Student: The target is PqqD, a pyrroloquinoline quinone biosynthesis protein: MKSKVNFDAAYIPSEDLVCREIEGELIIVPLVAGMGDIEDELFTLNETGRAVWAKLDGKKSLKAVTEELSAEYEAPPDEIKRDVIGLAEELLKRKMIVEASKK

The starting minibinder has 77 residues: PSREELIRAAIEGKIRAVSERVEAVRRRTGSPAASRAAYERSRRIFYRYVREIRQAPELSEEVVRRSVEAFRREIAQ

Folding the sequences together gives this model.
């Protein structure tokens, strides 16, 4: 199963989720069961993952998200890009984000 | 309420119970390690309850309420 993201596309969190922050983690819980996509653990995001998640607004491309985070963290853009792509692919595999329609 | 709204209410109620449990442990013990352990235990129990509510053949506000109360009781043990 291919879970590649389009770096030039925008993504948005699925409407079928509940998100809450507890103990410094963002807990993301799907409202509907995916076909075997949820393990025996809650899916959670650390500080970096929360920062990426917060920028997924269906308007900014993953490239734009990467550029904003690179500036905010004063970190190498290629390191940020790797983290953004890796997380977005994981979220897409779990059906927690969807590619936004072109406008 | 729709089935999706009932599932959302159940999940949100259980998340609130986890938050309350973790805060109660933190206030009682003053220990970050104890509150973290309570969170991790509650998280494992939470997943089982979420699976059960998603698979329930019929849902109602009463079923949701009972599920949240059973969860709250279990994480407090």
């Amino acid at each position: 199963m291919k879970s590649k993201v389009n770096f030039d596309a925008a993504y948005i969190p699925s409407e079928d989720l509940v998100c809450r922050e507890i103990e410094g983690e963002l807990i993301i819980v799907p409202l509907v069961a995916g076909m075997g996509d949820i393990e025996d653990e809650l899916f959670t995001l650390n500080e970096t993952g929360r920062a990426v998640w917060a920028k997924l607004d269906g308007k900014k491309s993953l490239k734009a998200v990467t550029e904003e985070l690179s500036a905010e963290y004063e970190a190498p853009p290629d390191e940020i890009k790797r983290d953004v792509i890796g997380l977005a692919e994981e979220l897409l595999k779990r059906k927690m984000i969807v590619e936004a329609s072109k406008k | 309420p729709s089935r999706e709204e009932l599932i959302r209410a159940a999940i949100e109620g259980k998340i609130r119970a986890v938050s309350e449990r973790v805060e109660a442990v933190r206030r009682r013990t003053g220990s970050p390690a104890a509150s973290r352990a309570a969170y991790e235990r509650s998280r494992r129990i939470f997943y089982r309850y979420v699976r059960e509510i998603r698979q329930a053949p019929e849902l109602s506000e009463e079923v949701v309420r009972r599920s949240v109360e059973a969860f709250r009781r279990e994480i407090a043990q």

How does it sit?

Tutor: Two helices lie across the target's strands and loops. Helix 1 runs from target L31 and V18 to I22 and E23. Helix 2 covers target I27, V29 and L42, with arginines reaching nearby acidic residues. Every structure here, and every gain, loss or neutral effect, is a computational estimate rather than a measurement.

Student: What does R8F do in the binder?

Tutor: It ranks worse. In helix 1, R8 hydrogen-bonds to the backbone of target E15 and touches target L31. The mutant cannot be placed reliably, so I can only infer that a rigid, bulky ring fits poorly here.

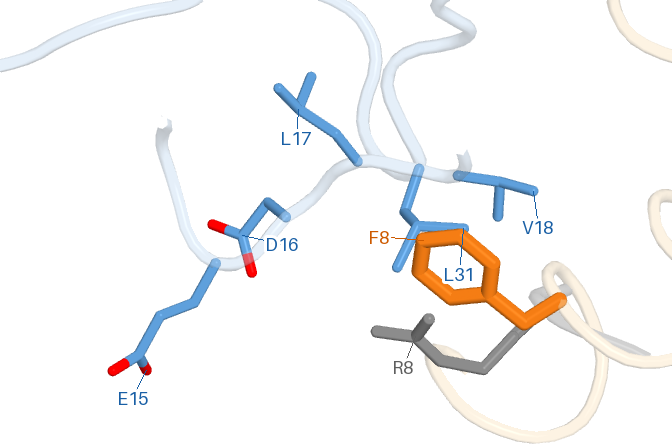
R8F overlaid on the earlier pose near target E15 and L31, with the old side chain gray, the new one orange and target residues blue. Here and below, any dashes link polar atoms that lie close in one sampled model; a bond that most other predictions lack is treated as absent in the text.

Student: And I7V, I11R and R36F together?

Tutor: The modelled interface deteriorates sharply, leaving no dependable pose. Originally, I7 touches target L31, I11 nestles against target V18, V29 and L31, and R36 pairs with target E25. Burying a charge at position 11 is a plausible cause, but the three effects cannot be separated.

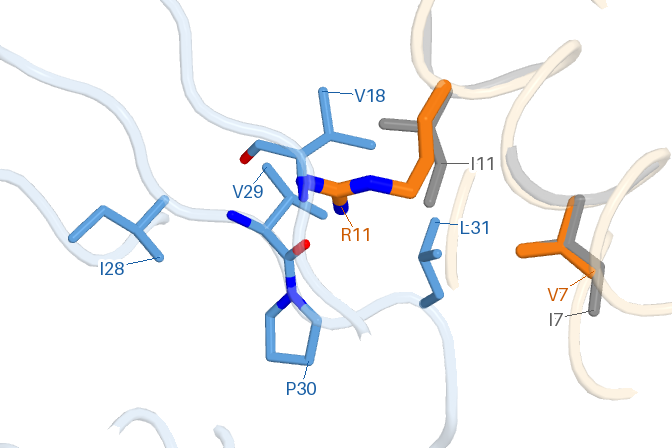
I11R and I7V overlaid on the earlier pose near target V18, V29 and L31.

Student: What about Y39E?

Tutor: It ranks far worse, and its placement is uncertain. Y39, in helix 2, lies against target I22, E23 and I27 and hydrogen-bonds to target E25. Glutamate probably sacrifices that packing while bringing negative charge to an acidic patch.

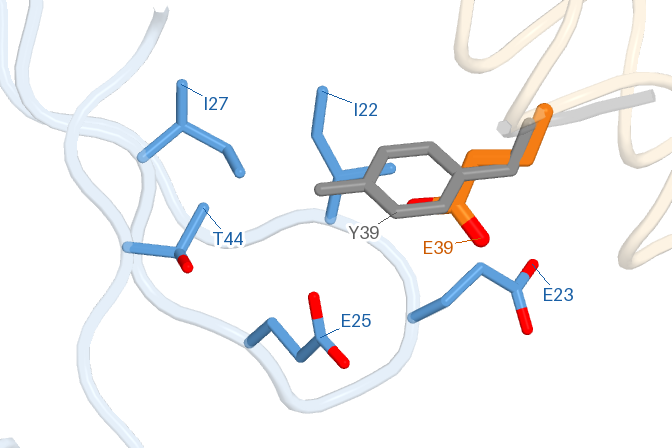
Y39E beside target I22, E23, E25 and I27.

Student: How does I7V fare alone?

Tutor: It is predicted to be neutral, so the start remains our baseline. Valine, though shorter, still reaches target L31. That points toward I11R or R36F as the trouble in the triple mutant.

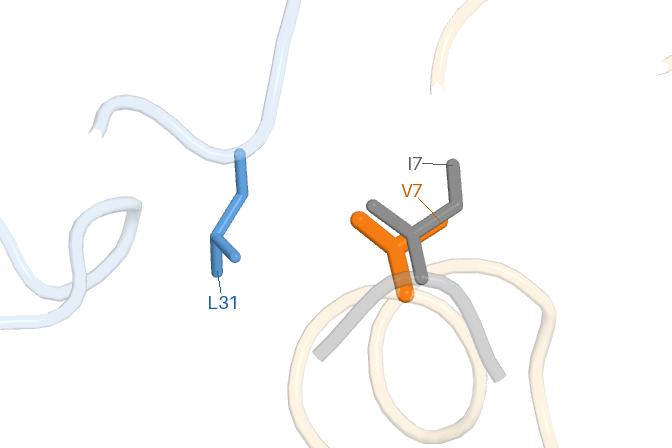
I7V beside target L31.

Student: And E4R?

Tutor: The modelled interface improves, and this becomes the baseline. E4, in helix 1, has no stable partner, whereas arginine forms a salt bridge with target D16 and a hydrogen bond to the backbone of target E15. Simply removing a negative charge near these acidic residues may matter more than the new bonds.

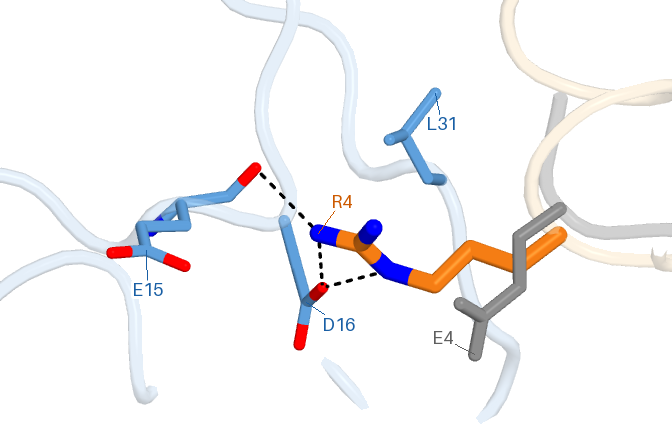
E4R beside target E15, D16 and L31.

Student: What happens with R51N?

Tutor: It ranks about the same and is not kept. Although R51 pairs with target D40 in the starting design, it has no lasting contact in this baseline, and neither does asparagine.

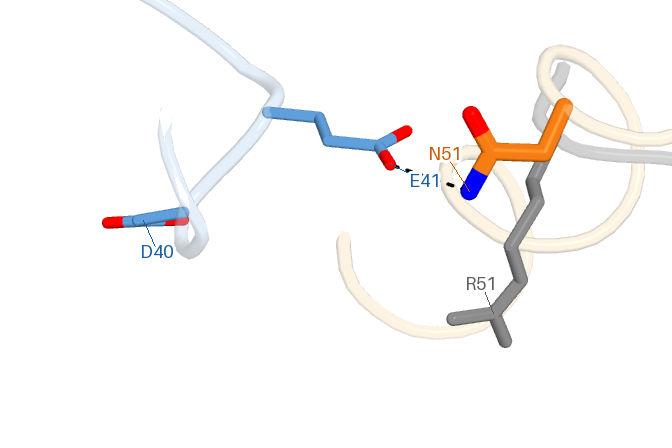
R51N near target D40 and E41.

Student: How about I15W?

Tutor: It underperforms in silico. I15, in helix 1, touches target V18 and R20; tryptophan meets target R20, I22 and I27. Meanwhile, binder Y39 loses target I27, suggesting that the large ring crowds a useful neighbour.

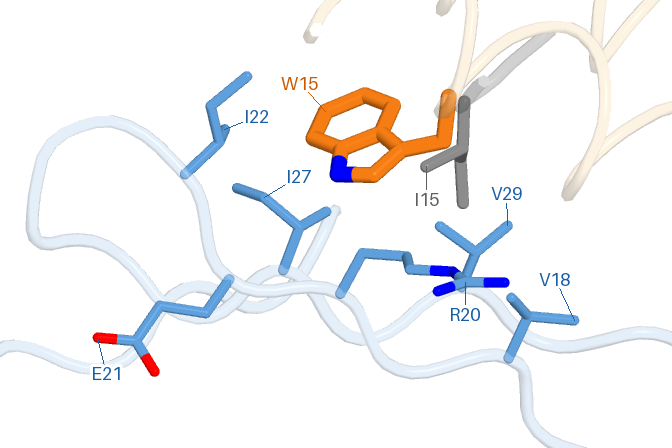
I15W among target V18, R20, I22 and I27.

Student: And R43L?

Tutor: This substitution is predicted to boost binding and is carried forward. In helix 2, R43 forms a salt bridge with target E25 and touches target L42. Leucine gives up the bridge but contacts both I27 and L42 on the target, and binder I15 also gains target I27. This spot seems to suit hydrophobic packing better than charge pairing.

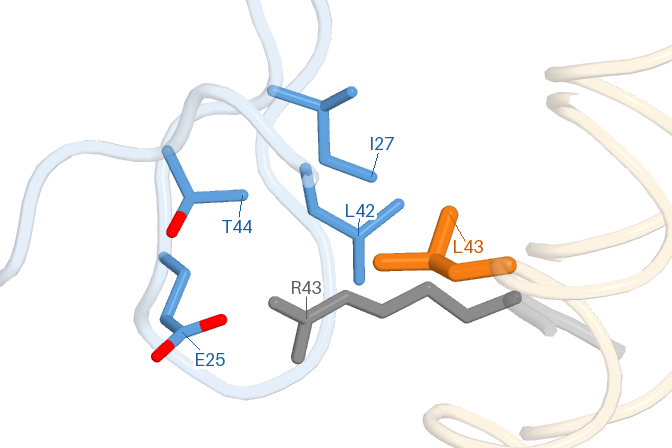
R43L beside target E25, I27 and L42.

Student: What does S31D do?

Tutor: The ranking hardly moves, so the baseline stays. Neither serine nor aspartate in this binder loop engages the target consistently.

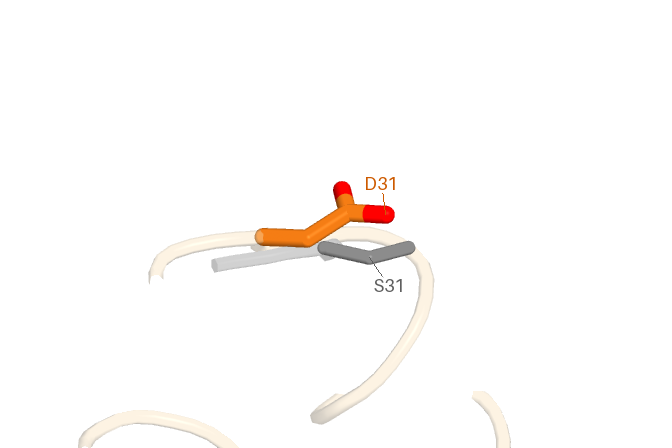
S31D, with no target residue close enough to draw.

Student: And R26A?

Tutor: It is predicted to be neutral and is not adopted. Alanine removes a salt bridge from helix 1 to target E23. Such pairs can contribute little when water competes for the charges, which may apply here.

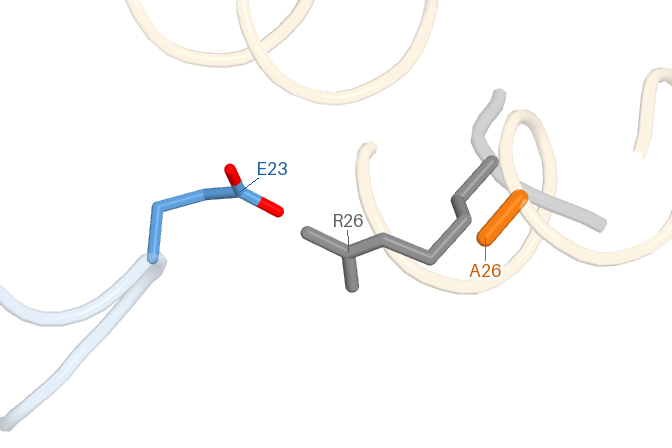
R26A near target E23.

Student: What about R8I, Y39R and F46W combined?

Tutor: That mutant underperforms badly in silico. I8 touches target V18 and L31 but loses arginine's backbone hydrogen bonds. R39 pairs with target E25 but abandons target I22 and I27. W46 keeps target V29 and adds I27 and L42. Losing the tyrosine's packing would fit with Y39E, although no single substitution can be blamed.

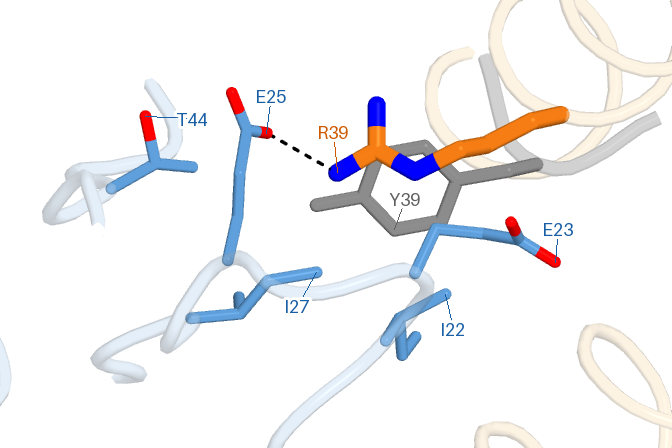
Y39R beside target I22, E23, E25 and I27.

Student: How does R4L compare?

Tutor: It ranks level with the baseline, which keeps R4. Leucine retains the contact with target L31 but loses the bonds to target E15 and D16. This supports the idea that E4R helps mainly by removing glutamate.

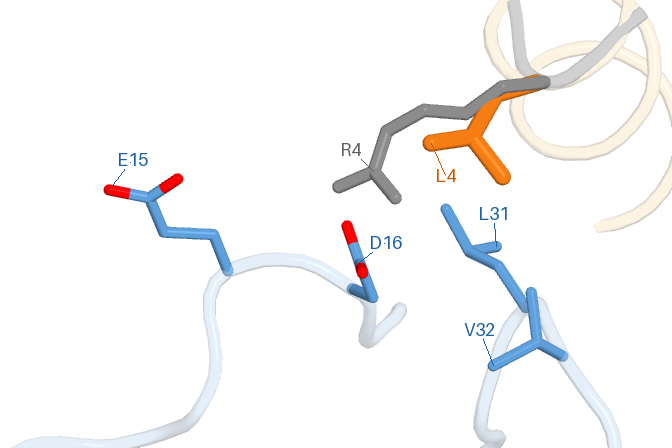
R4L beside target E15, D16 and L31.

Student: And Y47R?

Tutor: It is predicted to be beneficial and joins the baseline. Y47, in helix 2, rests against target L42. Arginine preserves that contact, hydrogen-bonds to the same residue's backbone and forms a salt bridge with target E41. A long chain with a positive tip appears well matched to this acidic loop.

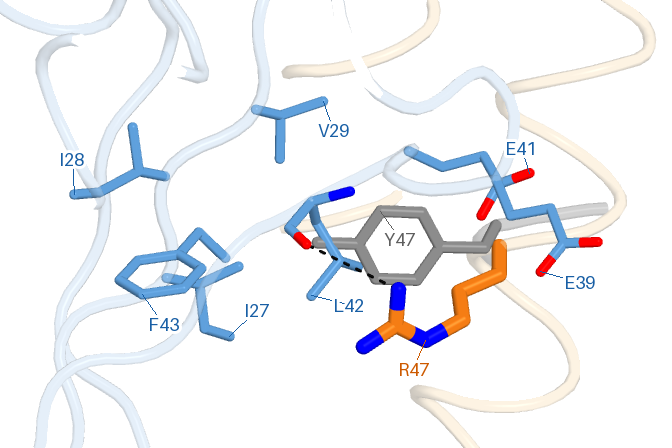
Y47R beside target E41 and L42.

Student: What do I15L, S35A and F46L do together?

Tutor: The mutant outperforms the baseline in silico, and all three are kept. L15 touches target R20 and I27, as isoleucine does. A35 loses serine's hydrogen bond to target E23 and only grazes it. L46 keeps target L42 but loses target V29. Binder R4 gains a hydrogen bond to the backbone of target E15, yet these contacts do not clearly explain the improvement, and no substitution earns individual credit.

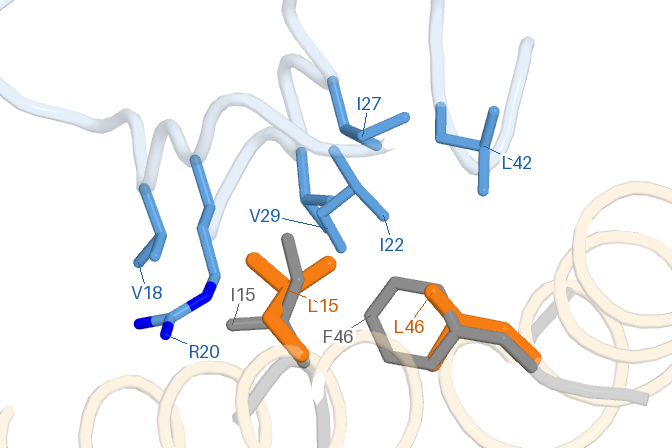
I15L and F46L among target R20, I27, V29 and L42.

Student: And R51K?

Tutor: Predicted binding is essentially unchanged, so R51 stays. In this baseline, arginine forms a salt bridge with target E41, which lysine scarcely reaches. As with R51N, the position appears tolerant.

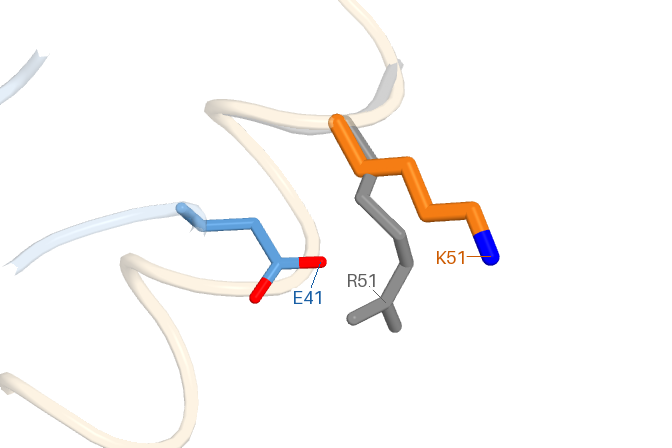
R51K near target E41.

Student: What about R8V, R36K and R54T?

Tutor: Together they are predicted to be neutral, and none is kept. V8 retains target V18 and L31 without the backbone hydrogen bonds, and K36 preserves the salt bridge to target E25. T54 still touches target A33, but loses target V32 and the bonds to the backbone of target P30 and E41. Those hydrogen bonds seem dispensable, at least in this combination.

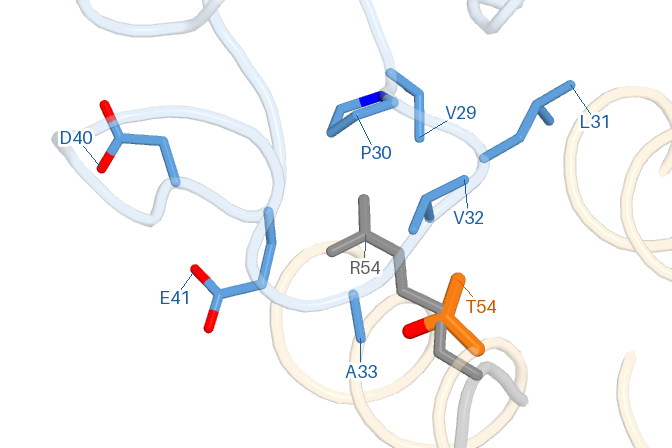
R54T near target P30, V32, A33 and E41.

Student: Which design ranks best overall?

Tutor: The one carrying E4R, I15L, S35A, R43L, F46L and Y47R, which ranks far better than the start and has a confidently predicted interface: PSRRELIRAAIEGKLRAVSERVEAVRRRTGSPAAARAAYERSLRILRRYVREIRQAPELSEEVVRRSVEAFRREIAQ

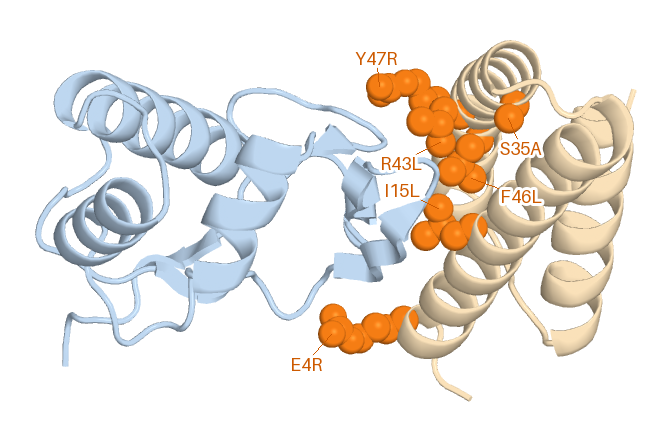
The final complex, with the target pale blue, the binder pale orange and side chains that differ from the start as orange spheres.

Student: So what does this target want from a binder?

Tutor: The predictions favor a hydrophobic centre: binder I11 against target V18 and V29, Y39 across target I22 and I27 with a hydrogen bond to E25, and medium-sized aliphatic side chains at binder positions 15, 43 and 46 over target I27 and L42. At the acidic edges, they favor arginine at binder position 47, facing target E41, and arginine or leucine over glutamate at position 4. Binder positions 7, 26, 31 and 51 tolerate the single substitutions tried. The predictions argue against bulky rings at 8 and 15, a charged replacement for Y39 and, less certainly, a charge at 11.